How does a small protein grip a surface where greasy side chains lie among charged ones? Our target, a DUF2513 domain-containing protein from Pseudomonadota, posed that problem: its site mixed leucines and aromatic rings with glutamates and arginines, which are costly to bury without a partner. All structures and binding effects here came from prediction, not laboratory measurement.

The target sequence: MKRDWDTVRDILTKLESLPSTDHYLSLGDFELTDVSDAYAISYHMELLIEAGLVEGKMSRVLGGGPINFTATRLTWTGHEFLSL

The starting minibinder: MKKSSLSSSDKIDSFVFLAFLLLTIPDDDDDDDDDDDDENEKKILDALEKLKKENPDEFEKAEKKNKERAKKFLKK

Co-folded model of the target and the binder:
Amino acid sequence: MKRDWDTVRDILTKLESLPSTDHYLSLGDFELTDVSDAYAISYHMELLIEAGLVEGKMSRVLGGGPINFTATRLTWTGHEFLSL
Amino acid sequence: MKKSSLSSSDKIDSFVFLAFLLLTIPDDDDDDDDDDDDENEKKILDALEKLKKENPDEFEKAEKKNKERAKKFLKK
């Protein structure tokens, strides 16, 4: 889980592209070829929510596995970060 | 329309937290990965440097505060 800027940019770009507030991103909206991709997306999403760039919620998973989420939009800071 | 931009401290908090988590701070290792994903990394570092120069006290507060948050996050 080192820096993976491409993953961060992919998440932010997808959120920026959401057409309306009744849409959201979840783990299933990403192209996941294996479990490590799912873990990577989940980790970076949790990071972005904790840092305040993304409005959303992580879903607890009993029994392990990658944490799912419901991400609804970028915050102001998220938009500024994406514009860098 | 007016200063609807985020307060400087809110932006600083978010960027410093991300820097702790995404930008592995090098400790003088010649880690020659040569993967040039550093365009975005340089942009982030430049933005942080600007914030530090403009608001050194706020930046220091954010650094101290978000250091603990990042440690907790990584320990999960």

The binder's first helix lay across target L47, A51 and F81, its second met target W5, and its third reached target E50. Every mutation was in the binder, and each mutant was built on the best design so far, the working design.

## Mutant 1: L23S

L23, in the first helix, had no steady contact with the target. When introduced into this binder, L23S improved predicted binding, and it was kept. The serine only grazed target R3, but binder L18 and T24 both gained contact with target W5, so the benefit may have been indirect.

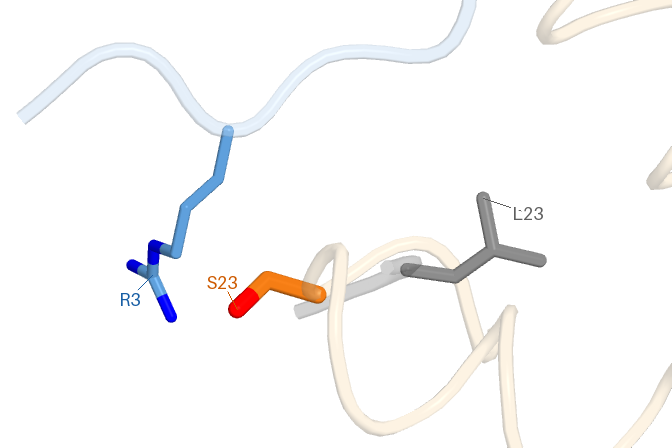
L23S near target R3, with the old side chain gray, the new one orange and target residues blue. Dashes in these pictures mark polar contacts in a single prediction; some don't hold up in repeat predictions, and the text doesn't count them.

## Mutant 2: F17W+R69A+F73L

First-helix F17 rested against target E50 and A51. In the third helix, R69 formed a salt bridge with target E50, while F73 covered target E46, L47 and E50. Against the working design, this mutant lost heavily on predicted binding and was dropped. It could not be placed confidently, perhaps because so much support around target E50 changed at once.

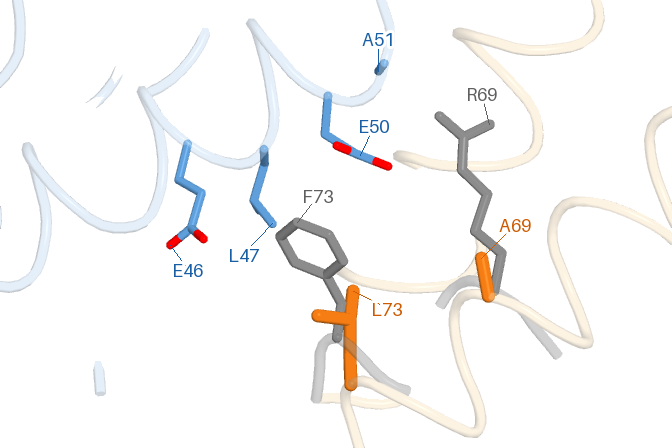
F73L and R69A overlaid on the earlier pose, with target E46, L47, E50 and A51.

## Mutant 3: F17L+L22M+N40M+I44L

In the first helix, F17 touched target E50 and A51, and L22 target R3 and W5. In the second, N40 hydrogen-bonded to target D6 and R9, and I44 met target W5, F81 and L84. According to the prediction, these mutations made the binder better at holding the target, and all were kept.

M22 now reached target D4, V8, H44 and L47 as well as W5, while M40 lay against target W5, R9 and F81. Flexible methionines may have suited this uneven surface, though no mutation was tested alone.

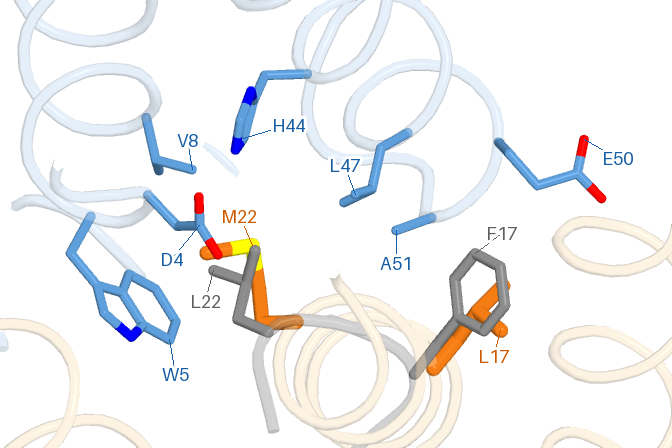
L22M and F17L, with target W5, V8, H44, L47, E50 and A51.

## Mutant 4: L18F+D57E

First-helix L18 touched target W5, L53 and F81; third-helix D57 had no steady partner. In the calculation, the pair appeared neutral and was not kept. F18 additionally reached target V8, L47, L48 and A51, but binder S14 and F15 lost their packing against target T77, possibly offsetting the gain.

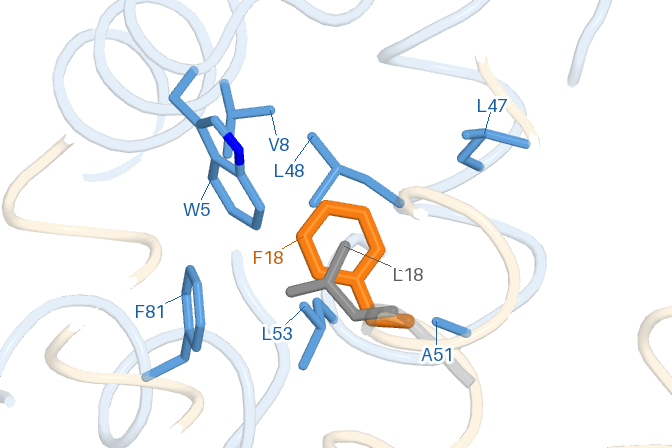
L18F among target W5, V8, L47, L48, A51, L53 and F81.

## Mutant 5: D10S+M22D+L44M

First-helix D10 brushed target T77, M22 nestled among target D4, W5, V8, H44 and L47, and L44 met target W5 and F81. The computed outcome was strongly negative, and the mutant was discarded. No reliable pose emerged. My main suspect is M22D, which would put a negative charge among hydrophobic groups and beside target D4.

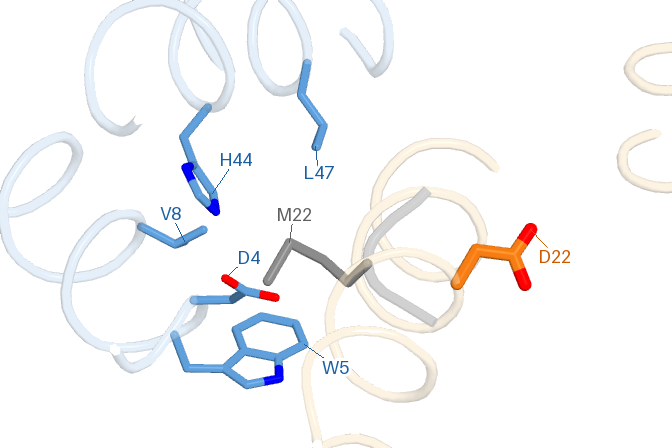
M22D overlaid on the earlier pose, with target D4, W5, V8, H44 and L47.

## Mutant 6: L6A+I25L+D38S

Of these loop residues, only D38 steadily engaged the target, touching W5 and pairing with R9 while close to the like-charged D6. Predicted binding remained about the same, so the working design stood. L25 reached target R3, Y43 and H44, whereas S38 lost contact. The two effects may have cancelled.

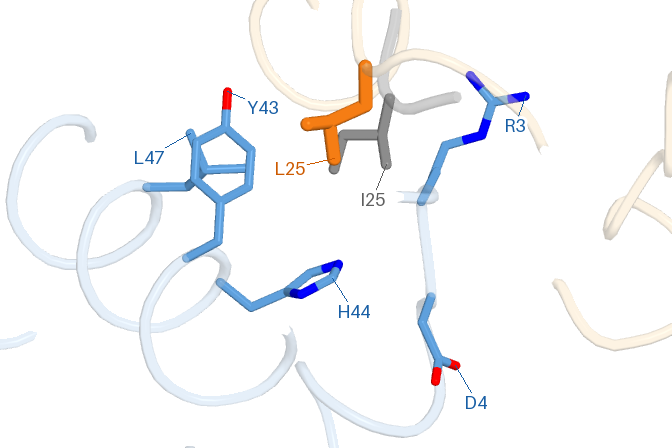
I25L with target R3, D4, Y43, H44 and L47.

## Mutant 7: F15V+K43R+F73V

First-helix F15 covered target T77, F81 and L84, second-helix K43 held target L84, and F73 spanned target Y43, E46, L47 and E50. Introducing these mutations severely impaired predicted binding, and none was kept. R43 still touched target L84, but V15 lost steady contact and V73 retained only target E50. Valine was probably too short to replace the rings.

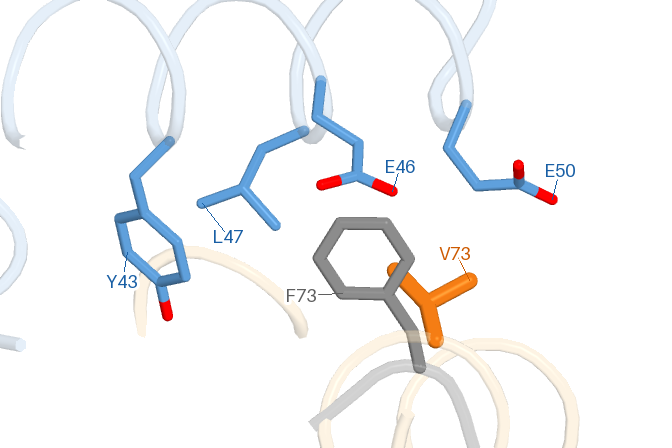
F73V beside target Y43, E46, L47 and E50.

## Mutant 8: D10T+L18F+I25L

D10 grazed target T77, L18 touched target W5, L53 and F81, and I25 had no steady partner. This mutant won on predicted binding and became the working design.

F18 again spread across the hydrophobic patch, while L25 lay along the target's N-terminus, Y43 and H44, its backbone hydrogen-bonding to target R3. L18F and I25L had each appeared in a tie, so why the gain? They may have cooperated, or their companion mutations may have mattered; this time, binder D38 was retained.

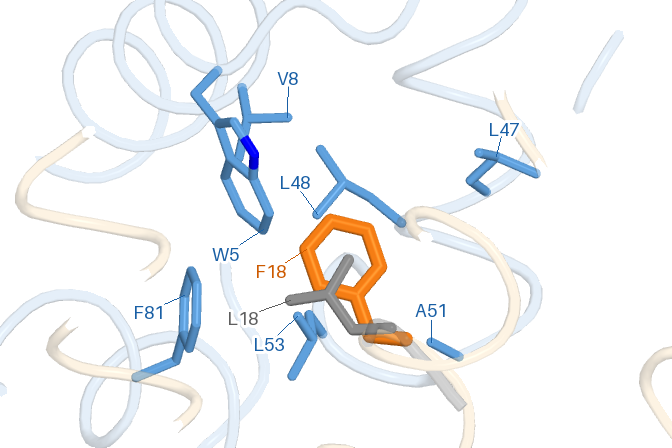
L18F surrounded by target W5, V8, L47, L48, A51, L53 and F81.

## Mutant 9: L17Q+L21E+L25I+D38L

First-helix L17 and L21 together covered target L47, E50 and A51. L25 held the target's N-terminus, and D38 paired with target R9. The prediction made this mutant far worse at holding the target, and it was dropped. Its placement was uncertain, but a glutamate at binder position 21 could plausibly have repelled target E50.

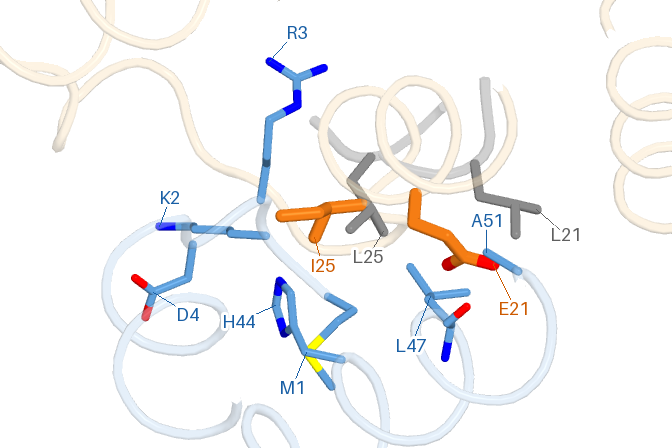
L25I and L21E overlaid on the earlier pose, with target M1 to D4, H44, L47 and A51.

## Mutant 10: K11L+L51M+F73K

First-helix K11 skimmed target T77 and E80, second-helix L51 had no steady contact, and F73 covered target E46, L47 and E50. The set appeared to compromise modelled binding and was rejected. L11 gained target W76, and K73 formed a salt bridge with target E46 but lost L47 and E50. Losing the ring may have outweighed both gains.

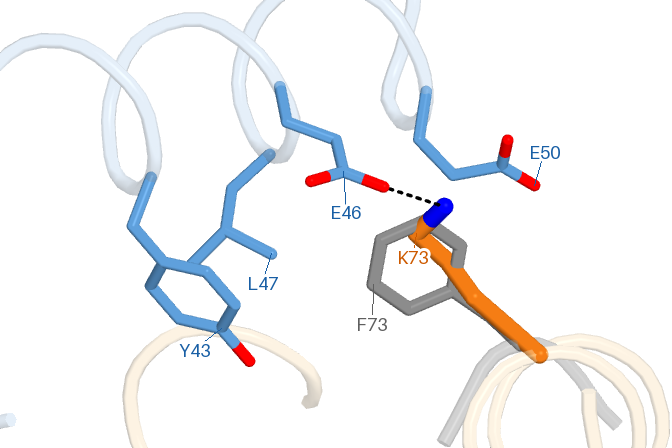
F73K near target Y43, E46, L47 and E50.

## Mutant 11: N55F+K76Q

Neither N55, in a loop, nor K76, at the binder's C-terminus, steadily touched the target. The computed outcome was positive for binding, and both mutations were carried forward. The new residues made no steady contact either, so the contacts did not explain the gain.

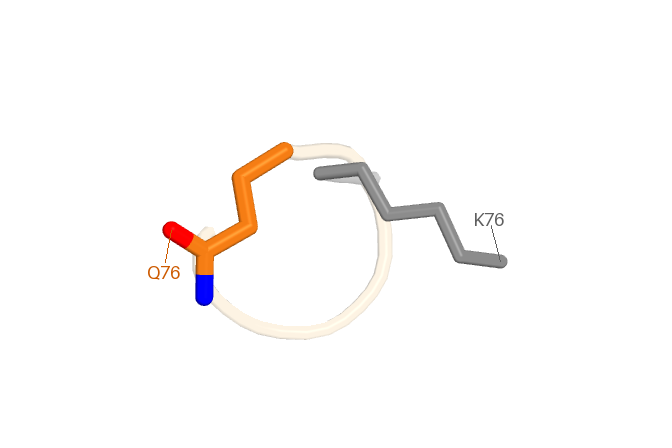
K76Q, with no target residue close enough to draw.

## Mutant 12: K11L+A47K+F73K

K11 touched target T77, second-helix A47 met target L84, and F73 covered target E46, L47 and E50. Relative to the working design, predicted binding deteriorated, and the mutant was set aside. K47 still touched target L84, while L11 and K73 behaved as in mutant 10. That repetition implicated the shared mutations without separating them.

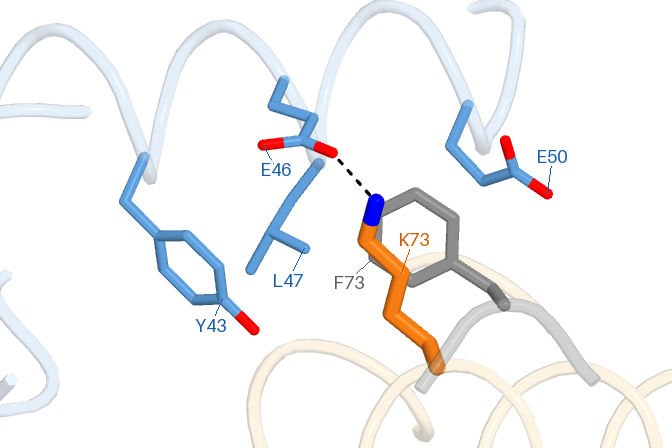
F73K facing target Y43, E46, L47 and E50.

## Mutant 13: S14T+L21Y+L25Q+E41F

First-helix S14 hydrogen-bonded to the backbone of target A51, and L21 touched target L47 and E50. L25 spanned the target's N-terminus, Y43 and H44, and second-helix E41 met target W5. Once introduced, these mutations greatly impaired predicted binding, and they were discarded.

T14, Y21 and F41 preserved their positions' contacts, but Q25 touched only target R3, and binder P26 lost its backbone hydrogen bond to that residue. A loosened loop seemed the likeliest cause.

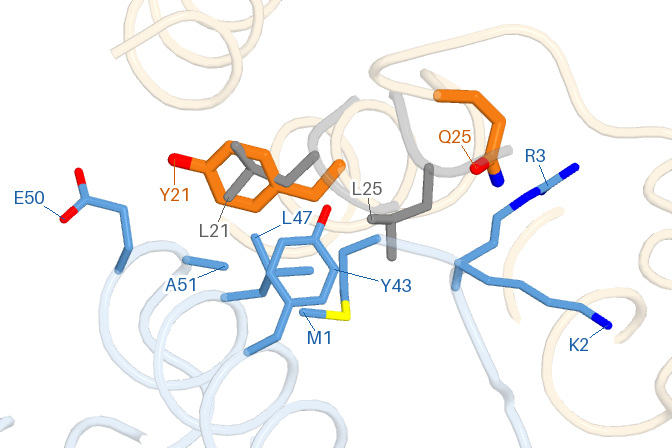
L25Q and L21Y, with target M1 to R3, Y43, L47, E50 and A51.

## Mutant 14: L21V+D27P+D28K

L21 lay against target L47 and E50, while loop residues D27 and D28 formed salt bridges with target R3 and K2, respectively. Against the working design, this mutant won on predicted binding and replaced it.

V21 kept target L47, and P27 made only glancing contact. K28 paired with target D4 and formed a backbone-to-backbone hydrogen bond with target R3. Proline restricts the backbone, so it may have helped set the loop in place.

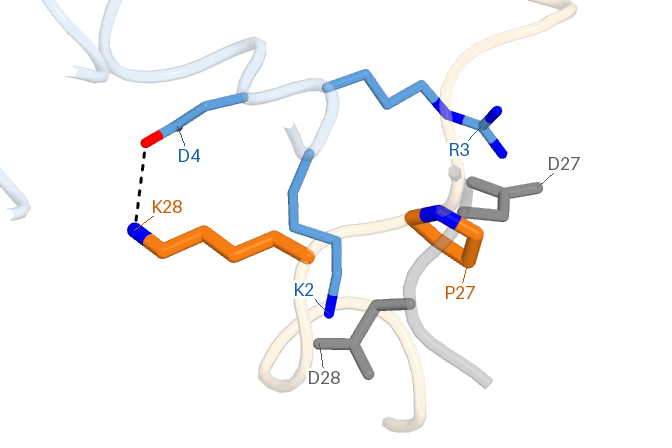
D28K and D27P beside target K2, R3 and D4.

## Mutant 15: L6A+S8I+F73K

L6 and first-helix S8 had no steady partners, while F73 covered target Y43, E46, L47 and E50. The combination appeared to compromise modelled binding severely and was dropped. K73 formed salt bridges with target E46 and E50 but lost the ring's packing. With the other two positions out of contact, F73K was the probable cause.

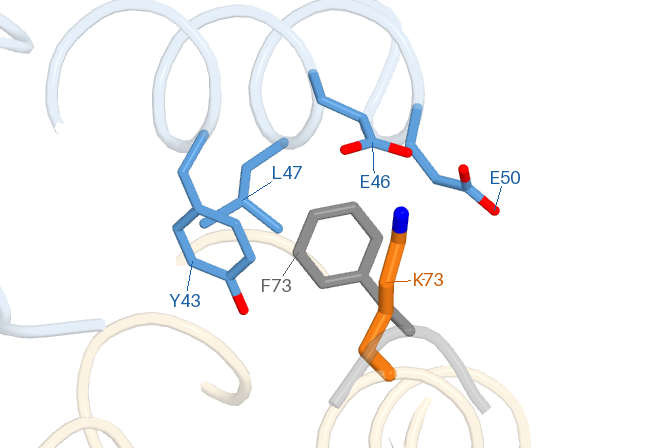
F73K alongside target Y43, E46, L47 and E50.

## Mutant 16: K2N+S7K

Binder K2, in the N-terminal tail, and S7, in the first helix, made no steady target contact. The computed outcome was essentially flat, and neither mutation was kept. Binder N2 stayed out of contact and K7 merely brushed target W76, probably too little to matter.

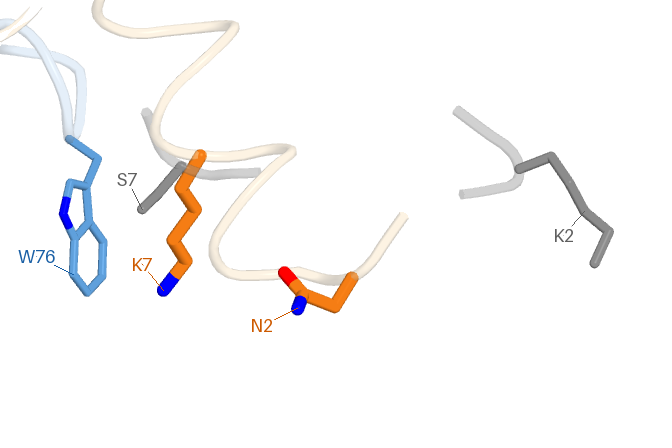
S7K and K2N, with target W76.

## What the predictions favored

The best design overall was mutant 14, with a confidently modelled interface and far better predicted binding than the start. It carried D10T+F17L+L18F+L21V+L22M+L23S+I25L+D27P+D28K+N40M+I44L+N55F+K76Q.

Its sequence: MKKSSLSSSTKIDSFVLFAFVMSTLPPKDDDDDDDDDDEMEKKLLDALEKLKKEFPDEFEKAEKKNKERAKKFLKQ

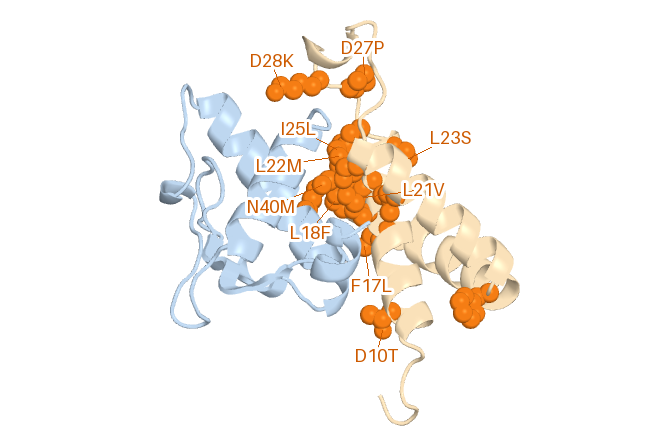
The final complex, with the target pale blue, the binder pale orange and side chains that differ from the start as orange spheres.

So what did this target want? Most mutations came in groups, which makes these lessons inferences. The predictions favored a hydrophobic center: phenylalanines at binder positions 15 and 18 over target L53 and F81, methionines at 22 and 40 around target W5, and aliphatic side chains at 17, 21 and 44. Around that center, they favored binder F73 against target Y43 and L47, R69 paired with target E50, and S14 hydrogen-bonded to target A51. In the binder's loop, they favored leucine at 25, backbone hydrogen bonds to target R3, and lysine at 28 facing target D4.

The predictions disfavored mutants with acidic residues at binder positions 21 or 22, valine at 15, or glutamine at 25. Every mutant that replaced binder F73 was predicted to bind worse, even when new salt bridges formed in place of the ring.